# Tuning an antibody Fv against a DUF721 protein

Our target is a DUF721 domain-containing protein from Candidatus Curtissbacteria.

Target sequence: MFTRIGSILKTTPGGRRNSGSFLALQVRQAAKGILDKILNDYPEDFAKKVKVKTFKGGVLTVVAPQLMSAELHMRSSGLKKDINKVLGNKLVNGIRFKSS

Starting Fv, with VH and VL each numbered sequentially: VH: EVQLQESGPGLVQPSQSLSITCTVSGFSLTSYGIHWVRQSPGKGLEWLGVILSKGLKIYNAAFISRLSISKDNSKSQVFFKMNSLQTNDTAIYFCVRSDKKSFRLDYWGQGTLVTVSA VL: DVLMTQTPLSLPVSLGDQASISCRSSQTLLNSDGSSSLEWYLQKPGQSPKLLIYKASNRASGVPDRFSGSGSGTDFTLKISRVEAADLGVYYCFQSFDNSLTFGGGTKLEIK

Structure prediction before any mutation:
């Protein structure tokens, strides 16, 4: 389930301590949701190996099985666009894929 | 009852193309992936590729330049085509089912022997 | 590619014996959830392969409990506690982890 970043970022006293870390988590969750939709034809055991590891410096790092890497690389522009649309801001500038 | 049955030409001459049809029953191609596997004395069992329930195709890198898999969901048929056959492509060719959860190969066709001979 | 090495190539047994077949992968097959993406298949003479064991240790539907799979990561074993005539044939391991999908070379279980 995806939540707009604005609704997630509503201030709570505990959330301010790690606001950068909290934003990175929200971006990673949005990315995971988009990835799950485009991976729906892959077996669940392969799709679940796709992990959104980090979001740092505008770059999203995704780990995936080697068998999937060509398809994911070709889709990277579309993924970036869709993730930013869900977030309501252009927060993701690039996506890096690593083998799992 | 789940069944898969391959229908192929039997004999093919070198440099020609191979076409095999896999006809399935007892399940829908919209719910399951169909793999192709061959068995030969020299190389044993080899995975060739898969067409997944929504049409995504994944090929073994060694075969990707000459292999094409397609299907017709309404006819419950999967089509295998391989170009530029040589004698070392002589094998029994199987179509094999897997579900959306894994590449667990749970039901195999009986196989069709393809002989490539000059 | 992931190389799957099976030993022995041939395993002669007497009916009622325990049989043990080894499969080793050149790379780990261990998933983050602790399972290993390794299957065992039996091909009886004149038949297509049939699934016996999935994720290293789970018996497929209808497979007798005298078949057991064990191992994790790179080293796997299939055991048959009391070999019956119906168990004869060629056993294959198969990896479906995240590289190419590959089979082992096979182990022929036969009566000595």
């Amino acid at each position: 389930m995806f939540t707009r970043i604005g609704s997630i970022l509503k201030t709570t006293p505990g959330g301010r301590r790690n606001s950068g870390s909290f934003l990175a988590l929200q971006v990673r969750q949005a990315a995971k949701g988009i990835l799950d939709k485009i991976l729906n034809d892959y077996p669940e055991d392969f799709a679940k190996k796709v992990k959104v590891k980090t979001f740092k410096g505008g770059v999203l790092t995704v780990v995936a099985p080697q068998l999937m890497s060509a398809e994911l690389h070709m889709r990277s522009s579309g993924l970036k666009k869709d993730i930013n649309k869900v977030l309501g801001n252009k927060l993701v500038n690039g996506i890096r894929f690593k083998s799992s | 009852e789940v069944q898969l049955q391959e229908s192929g030409p039997g004999l093919v001459q070198p440099s020609q193309s191979l076409s095999i049809t896999c006809t399935v029953s007892g399940f829908s191609l919209t719910s399951y992936g169909i793999h192709w596997v061959r068995q030969s004395p020299g190389k044993g069992l080899e995975w060739l590729g898969v067409i997944l329930s929504k049409g995504l195709k994944i090929y073994n890198a060694a075969f990707i330049s000459r292999l094409s898999i397609s299907k017709d969901n309404s006819k419950s048929q999967v089509f295998f085509k391989m170009n530029s056959l040589q004698t070392n492509d002589t094998a029994i060719y199987f179509c094999v089912r897997s579900d959306k959860k894994s590449f667990r190969l749970d039901y195999w066709g009986q196989g069709t022997l393809v002989t490539v001979s000059a | 590619d992931v190389l799957m090495t099976q030993t022995p190539l041939s395993l002669p047994v007497s009916l009622g014996d325990q049989a043990s077949i080894s499969c080793r992968s050149s790379q780990t097959l261990l998933n983050s959830d602790g399972s290993s993406s390794l299957e065992w298949y039996l091909q009886k003479p004149g038949q297509s392969p049939k699934l016996l064991i999935y994720k290293a240790s789970n018996r497929a539907s209808g497979v007798p409990d005298r078949f057991s799979g064990s191992g994790s990561g790179t080293d796997f074993t299939l055991k048959i506690s009391r070999v019956e005539a119906a168990d004869l044939g060629v056993y294959y391991c198969f990896q479906s982890f995240d590289n190419s999908l590959t089979f082992g070379g096979g182990t022929k279980l036969e009566i000595k």

Every structure and outcome we discuss is computed, and none has been confirmed by experiment.

## Asparagine in place of VH Lys54

We begin in CDR-H2, where VH Lys54 lies against the target's Asp41 and hydrogen-bonds to it through the backbone. With asparagine here, the mutant scores below the starting design, which remains our baseline. No reliable pose emerges, but a long, positive side chain may suit this acidic neighbor better than a short, neutral one.

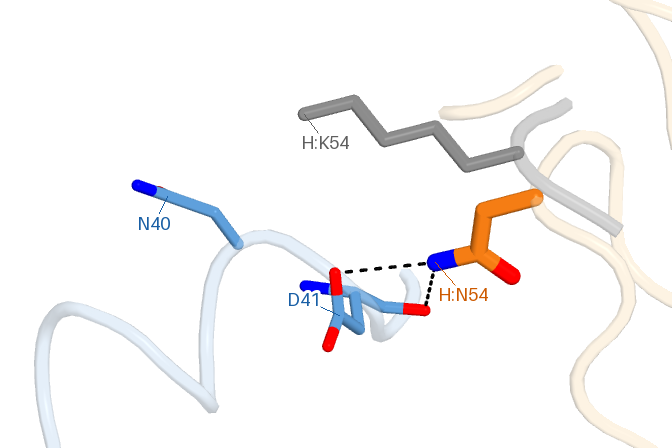
Asparagine in place of VH Lys54 near Asn40 and Asp41, with the old side chain gray, the new one orange and target residues blue. Dashes in these pictures mark polar contacts in a single prediction; the description keeps to bonds found in a majority of the models.

## Histidine in place of VH Lys57

VH Lys57, in the same loop, has no consistent contact with the target. Histidine comes out ahead in the prediction and joins the baseline. It only grazes target Glu71, while neighboring VH Leu56 now reaches target Arg75. Perhaps the loop settles more favorably, though the histidine's own contact explains little.

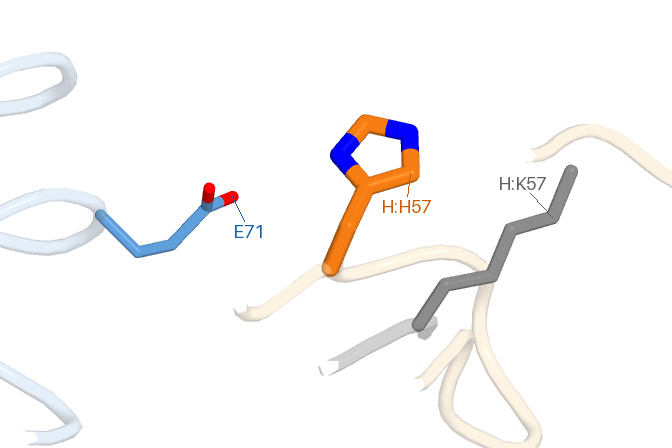
Histidine in place of VH Lys57, with target Glu71.

## Tryptophan in place of VH Leu56

VH Leu56 rests against the target's Asp41, Tyr42, Glu71 and Arg75. The tryptophan mutant is a poorer predicted binder, so leucine stays. The ring reaches target Ile38 and Leu72 but leaves Asp41, and VL Asn99 loses touch with target Gln66. Rigid bulk may shift the Fv on this surface.

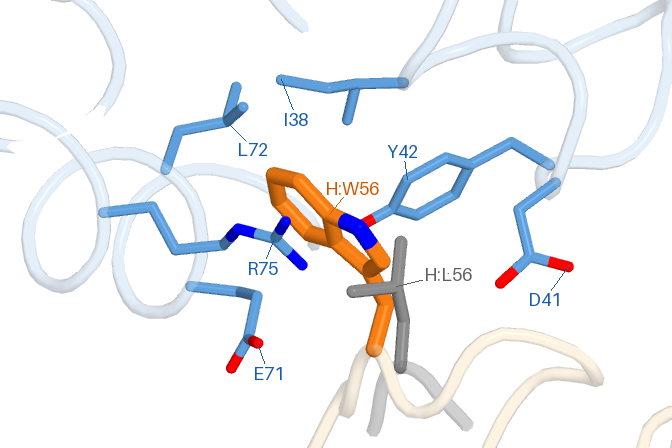
Tryptophan in place of VH Leu56, among target Ile38, Asp41, Tyr42, Glu71, Leu72 and Arg75.

## Methionine in place of VL Ser100

Over in CDR-L3, VL Ser100 just brushes target Leu67. When methionine replaces it, the modelled interface deteriorates, and we keep serine. A hydrophobic partner for leucine sounds reasonable, but the complex has no dependable pose. There may be too little room for a long side chain.

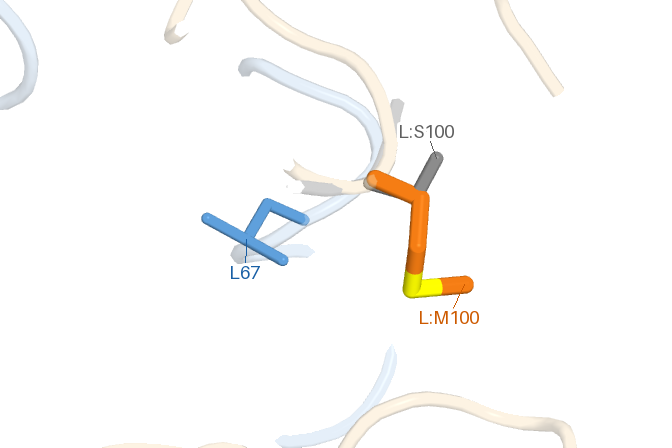
Methionine in place of VL Ser100, beside target Leu67.

## Glycine in place of VH Leu52

VH Leu52 sits against the target's Asp41 and Tyr42. Glycine is predicted to bind far worse and is dropped. The model cannot place this mutant with confidence. Removing the side chain probably leaves a gap beside the tyrosine and loosens CDR-H2.

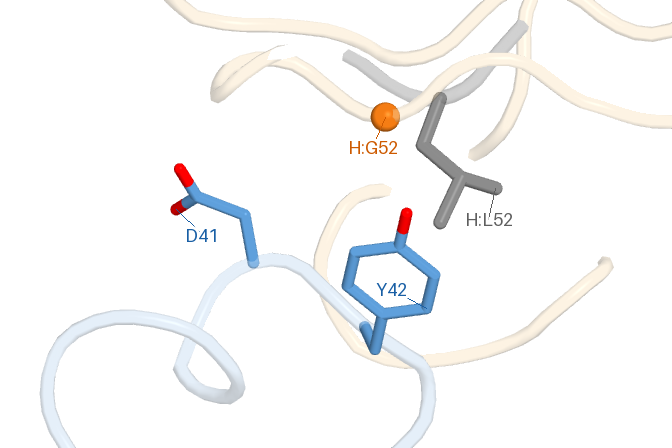
Glycine in place of VH Leu52, with target Asp41 and Tyr42.

## Alanine in place of VL Phe97

VL Phe97, in CDR-L3, leans on target Lys49. The alanine mutant scores about level with the baseline, which we leave alone. Alanine only skims target Phe46, while VL Asn31 loses its hydrogen bond to target Lys49 and VL Asp33 its salt bridge to target Lys48. Apparently both the ring and these polar links are dispensable.

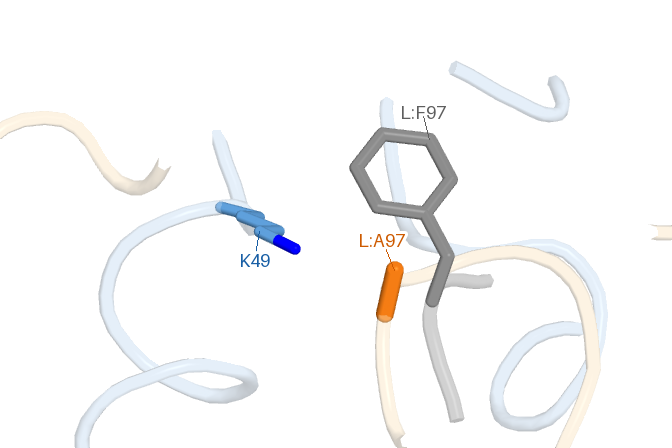
Alanine in place of VL Phe97, near target Lys49.

## Asparagine in place of VH Ser102

In CDR-H3, VH Ser102 lightly touches the target's Pro43 and Asp45. Asparagine comes out behind in the prediction, so serine remains. The new residue grazes only Pro43, and two VL contacts disappear: Asn31 with target Lys49, and Asn99 with target Gln66. The larger side chain may nudge the Fv, but the contacts give no clear cause.

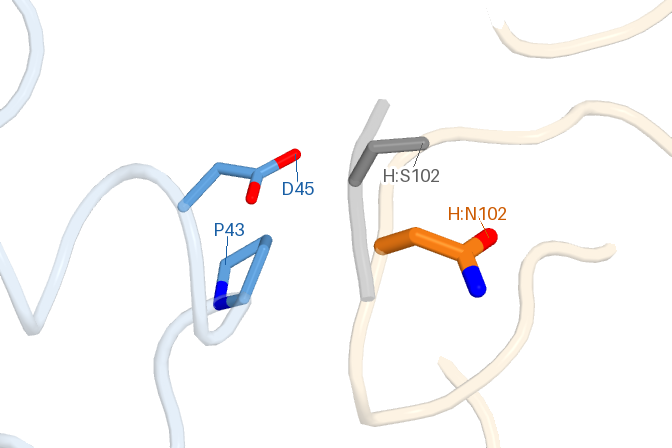
Asparagine in place of VH Ser102, with target Pro43 and Asp45.

## Tyrosine in place of VL Asn31

VL Asn31, in CDR-L1, hydrogen-bonds to target Lys49. With tyrosine, the mutant scores below the baseline and is set aside. The ring lies against target Asp45 and Lys49, but VL Asp33 loses its salt bridge. Backbone hydrogen bonds also go, from VH Lys101 to target Glu44 and from VL Asp98 to target Gln66. Accommodating the ring seems to disturb several loops.

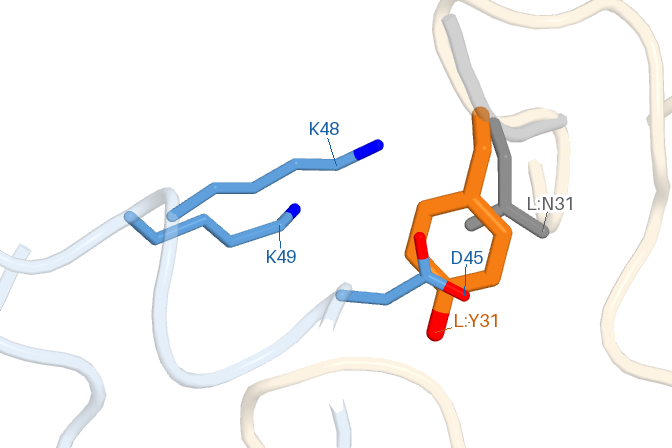
Tyrosine in place of VL Asn31 near target Asp45, Lys48 and Lys49, with the old binder laid onto the new pose.

## Tryptophan in place of VL Phe97

We return to VL Phe97 and its contact with target Lys49. Tryptophan makes a far poorer predicted binder, and phenylalanine stays. No trustworthy pose is found. Since alanine is tolerated, the likely constraint here is an upper limit on size.

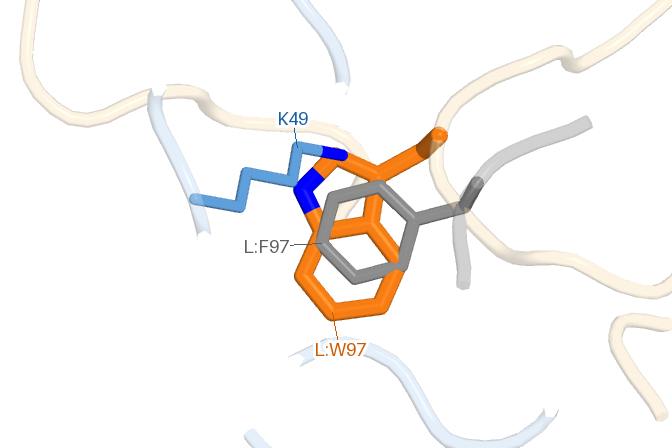
Tryptophan in place of VL Phe97, beside target Lys49.

## Arginine in place of VH Phe103

VH Phe103, in CDR-H3, nestles against the target's Pro43 and Phe46. With arginine, the modelled interface deteriorates sharply, and the baseline stands. The pose becomes uncertain, plausibly because a charge is costly to bury against these nonpolar rings.

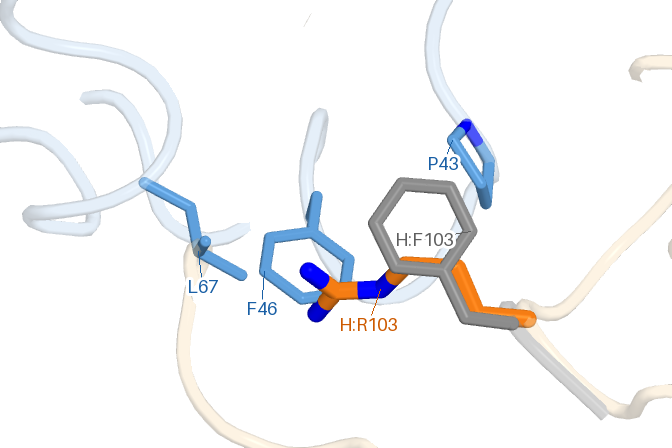
Arginine in place of VH Phe103, laid onto the earlier design's pose, with target Pro43, Phe46 and Leu67.

## Tyrosine in place of VH Leu52

Now tyrosine replaces VH Leu52, the residue resting on target Asp41 and Tyr42. This mutant falls far behind in the prediction, so we retain leucine. It too lacks a reliable pose. Taken with glycine, the result suggests a snug space that needs filling but cannot take a large, polar-tipped ring.

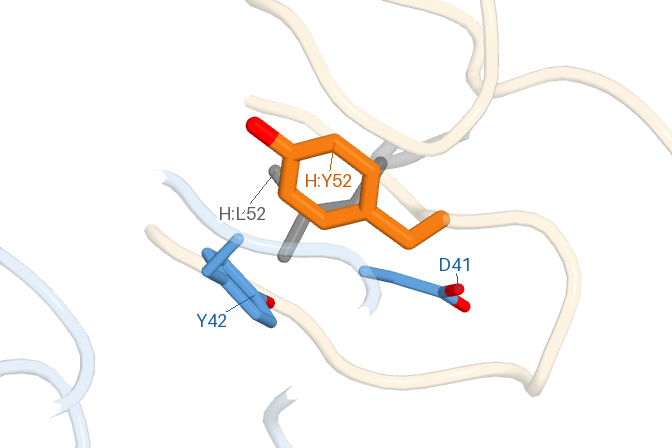
Tyrosine in place of VH Leu52, with target Asp41 and Tyr42.

## Leucine in place of VH Phe103

What about leucine at VH Phe103, facing target Pro43 and Phe46? Predicted binding is essentially unchanged, and the baseline keeps phenylalanine. Leucine touches the same target residues, although some contacts shift in CDR-H2 and CDR-L3. Set beside arginine, this suggests that nonpolar character matters more than aromaticity.

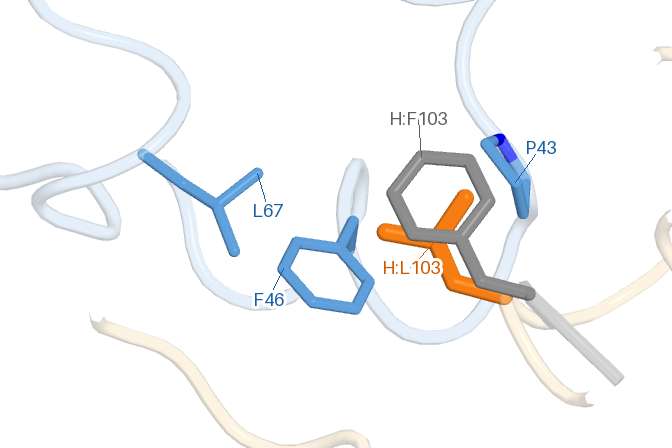
Leucine in place of VH Phe103, with target Pro43, Phe46 and Leu67.

## Phenylalanine in place of VL Asn99

VL Asn99, in CDR-L3, touches target Gln66 at the start of a helix. The phenylalanine mutant is predicted to bind worse and is not kept. Without a credible pose we can only speculate, but the ring may crowd the helix end, and its side chain offers no ordinary hydrogen bond.

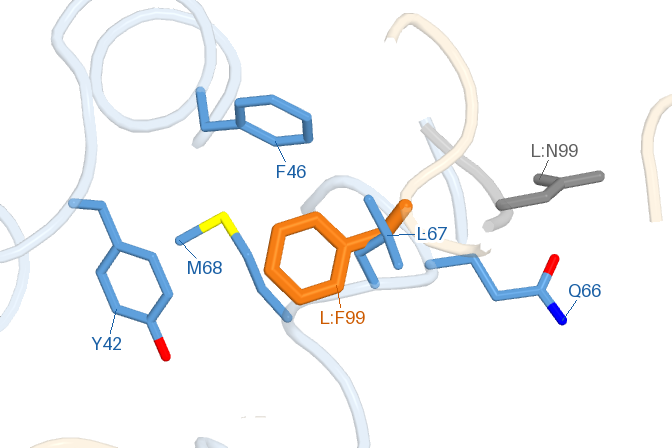
Phenylalanine in place of VL Asn99, laid onto the earlier design's pose, with target Tyr42, Phe46, Gln66, Leu67 and Met68.

## Serine in place of VH Lys101

VH Lys101, in CDR-H3, forms a hydrogen bond with target Glu44, backbone to backbone. Serine roughly ties with the baseline in the prediction, and lysine stays. The serine just brushes target Pro43, Glu44 and Asp45, and framework residue VH Trp47 parts from target Leu67. Neither the charge nor that hydrogen bond appears essential.

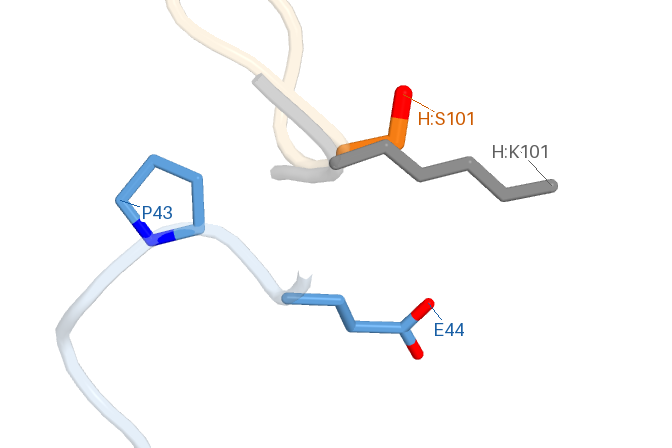
Serine in place of VH Lys101, near target Pro43 and Glu44.

## Arginine in place of VH Lys54

In the current baseline, VH Lys54 hydrogen-bonds to target Asn40 besides engaging Asp41. The arginine mutant scores about the same and is not adopted. It keeps the packing and backbone hydrogen bond with Asp41 but gives up the bond to Asn40. Given the asparagine result, length or positive charge seems to be what counts.

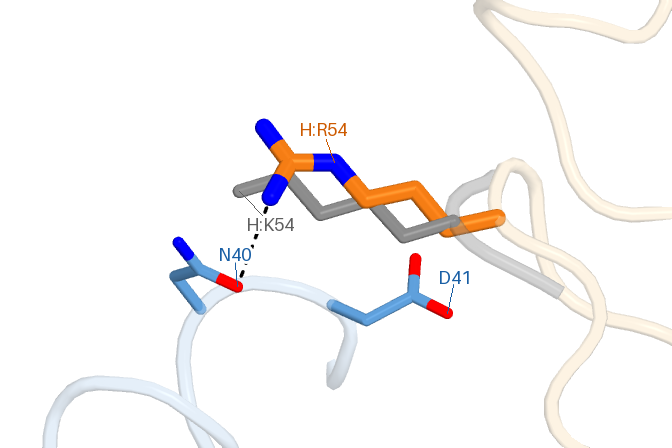
Arginine in place of VH Lys54, with target Asn40 and Asp41.

## Methionine in place of VH Leu56

We revisit VH Leu56, which contacts target Asp41, Tyr42, Glu71 and Arg75. With methionine, the modelled interface improves, and this becomes the baseline.

Methionine keeps those partners, reaches target Ile38 and adds a backbone hydrogen bond to Asp41. VH His57 now packs against target Glu71 and bonds to it through the backbone, though some contacts outside CDR-H2 are lost. Tryptophan also reaches Ile38, so the advantage probably lies in a slim, flexible chain that lets the loop sit close.

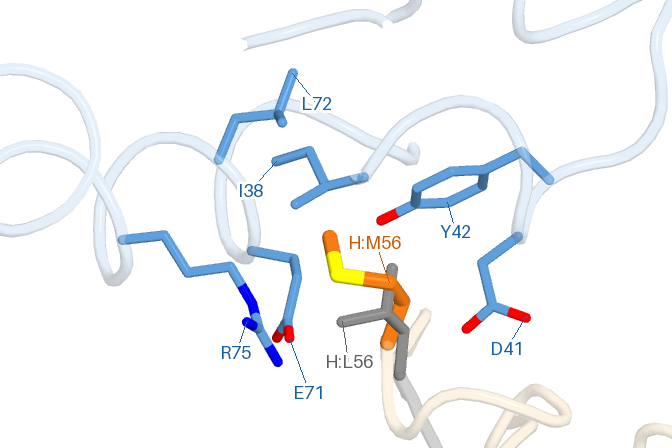
Methionine in place of VH Leu56, among target Ile38, Asp41, Tyr42, Glu71, Leu72 and Arg75.

## Phenylalanine in place of VH Met56

VH Met56 spans target Ile38, Asp41, Tyr42, Glu71 and Arg75. Phenylalanine scores below it, so methionine stays. The ring touches the same residues, yet VH positions 55 and 56 lose their backbone hydrogen bonds to Asp41, and VH His57 lets go of Glu71. Although contacts return in other loops, a stiff ring again seems to unsettle CDR-H2.

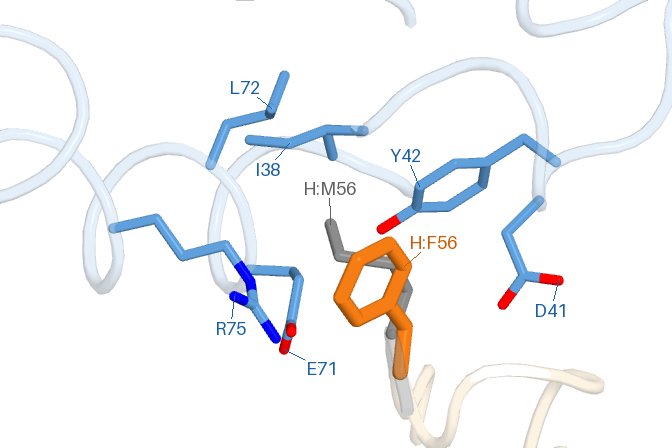
Phenylalanine in place of VH Met56, among target Ile38, Asp41, Tyr42, Glu71, Leu72 and Arg75.

## Aspartate in place of VL Asn99

In this baseline, VL Asn99 makes only glancing contact with target Gln66 and Leu67. The aspartate mutant is a far better predicted binder, and we carry it forward.

Aspartate tucks against target Phe46, Pro65, Leu67 and Met68 and hydrogen-bonds to the backbone of Leu67 and Met68. A helix's first turn exposes amide NH groups, so the carboxylate probably caps it, which neutral asparagine would do less well and phenylalanine cannot.

Elsewhere, VH Trp47 regains target Leu67, VH Ile58 reaches target Met68, and the VH His57 backbone bonds to target Tyr42. VH Met56 leaves target Glu71, and VL Lys55 loses its salt bridge to target Asp45.

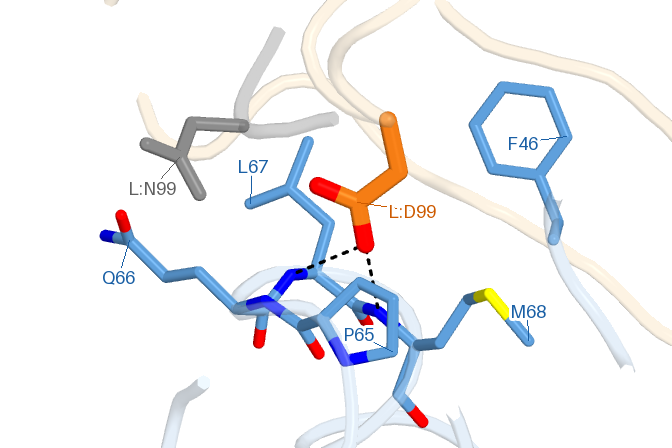
Aspartate in place of VL Asn99 near target Phe46, Pro65, Gln66, Leu67 and Met68, with the old binder laid onto the new pose.

## What this target wants

The best design overall carries VH His57, VH Met56 and VL Asp99. It scores far above the start, with a confidently predicted interface.

Final sequence: VH: EVQLQESGPGLVQPSQSLSITCTVSGFSLTSYGIHWVRQSPGKGLEWLGVILSKGMHIYNAAFISRLSISKDNSKSQVFFKMNSLQTNDTAIYFCVRSDKKSFRLDYWGQGTLVTVSA VL: DVLMTQTPLSLPVSLGDQASISCRSSQTLLNSDGSSSLEWYLQKPGQSPKLLIYKASNRASGVPDRFSGSGSGTDFTLKISRVEAADLGVYYCFQSFDDSLTFGGGTKLEIK

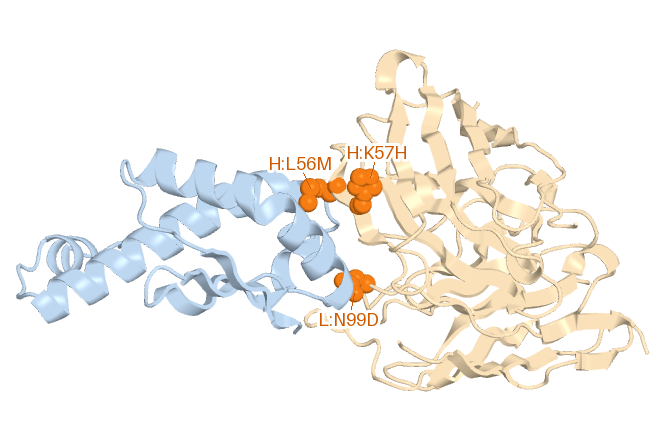
The whole final complex, with the target pale blue, the binder pale orange and side chains that differ from the start as orange spheres.

The predictions favor a small, acidic residue at VL 99, bonding to the backbone where the target's Gln66 helix begins. Around it, VH Trp47, VH Ile58 and VL Ser100 cover target Leu67.

They also favor a CDR-H2 whose backbone cradles target Asp41. That goes with leucine at VH 52 against target Tyr42, lysine or arginine at VH 54, flexible methionine at VH 56, and histidine at VH 57 beside target Glu71. Over target Pro43 and Phe46, VH 103 needs a hydrophobe, either phenylalanine or leucine.

The side chains at VL 97 and VH 101 can shrink at little predicted cost, and salt bridges to target Asp45 and Lys48 appear optional. The models argue against emptying VH 52, putting arginine at VH 103, enlarging the serines at VL 100 and VH 102, and introducing large rings at VH 52, VH 56, VL 31 or VL 99, or tryptophan at VL 97.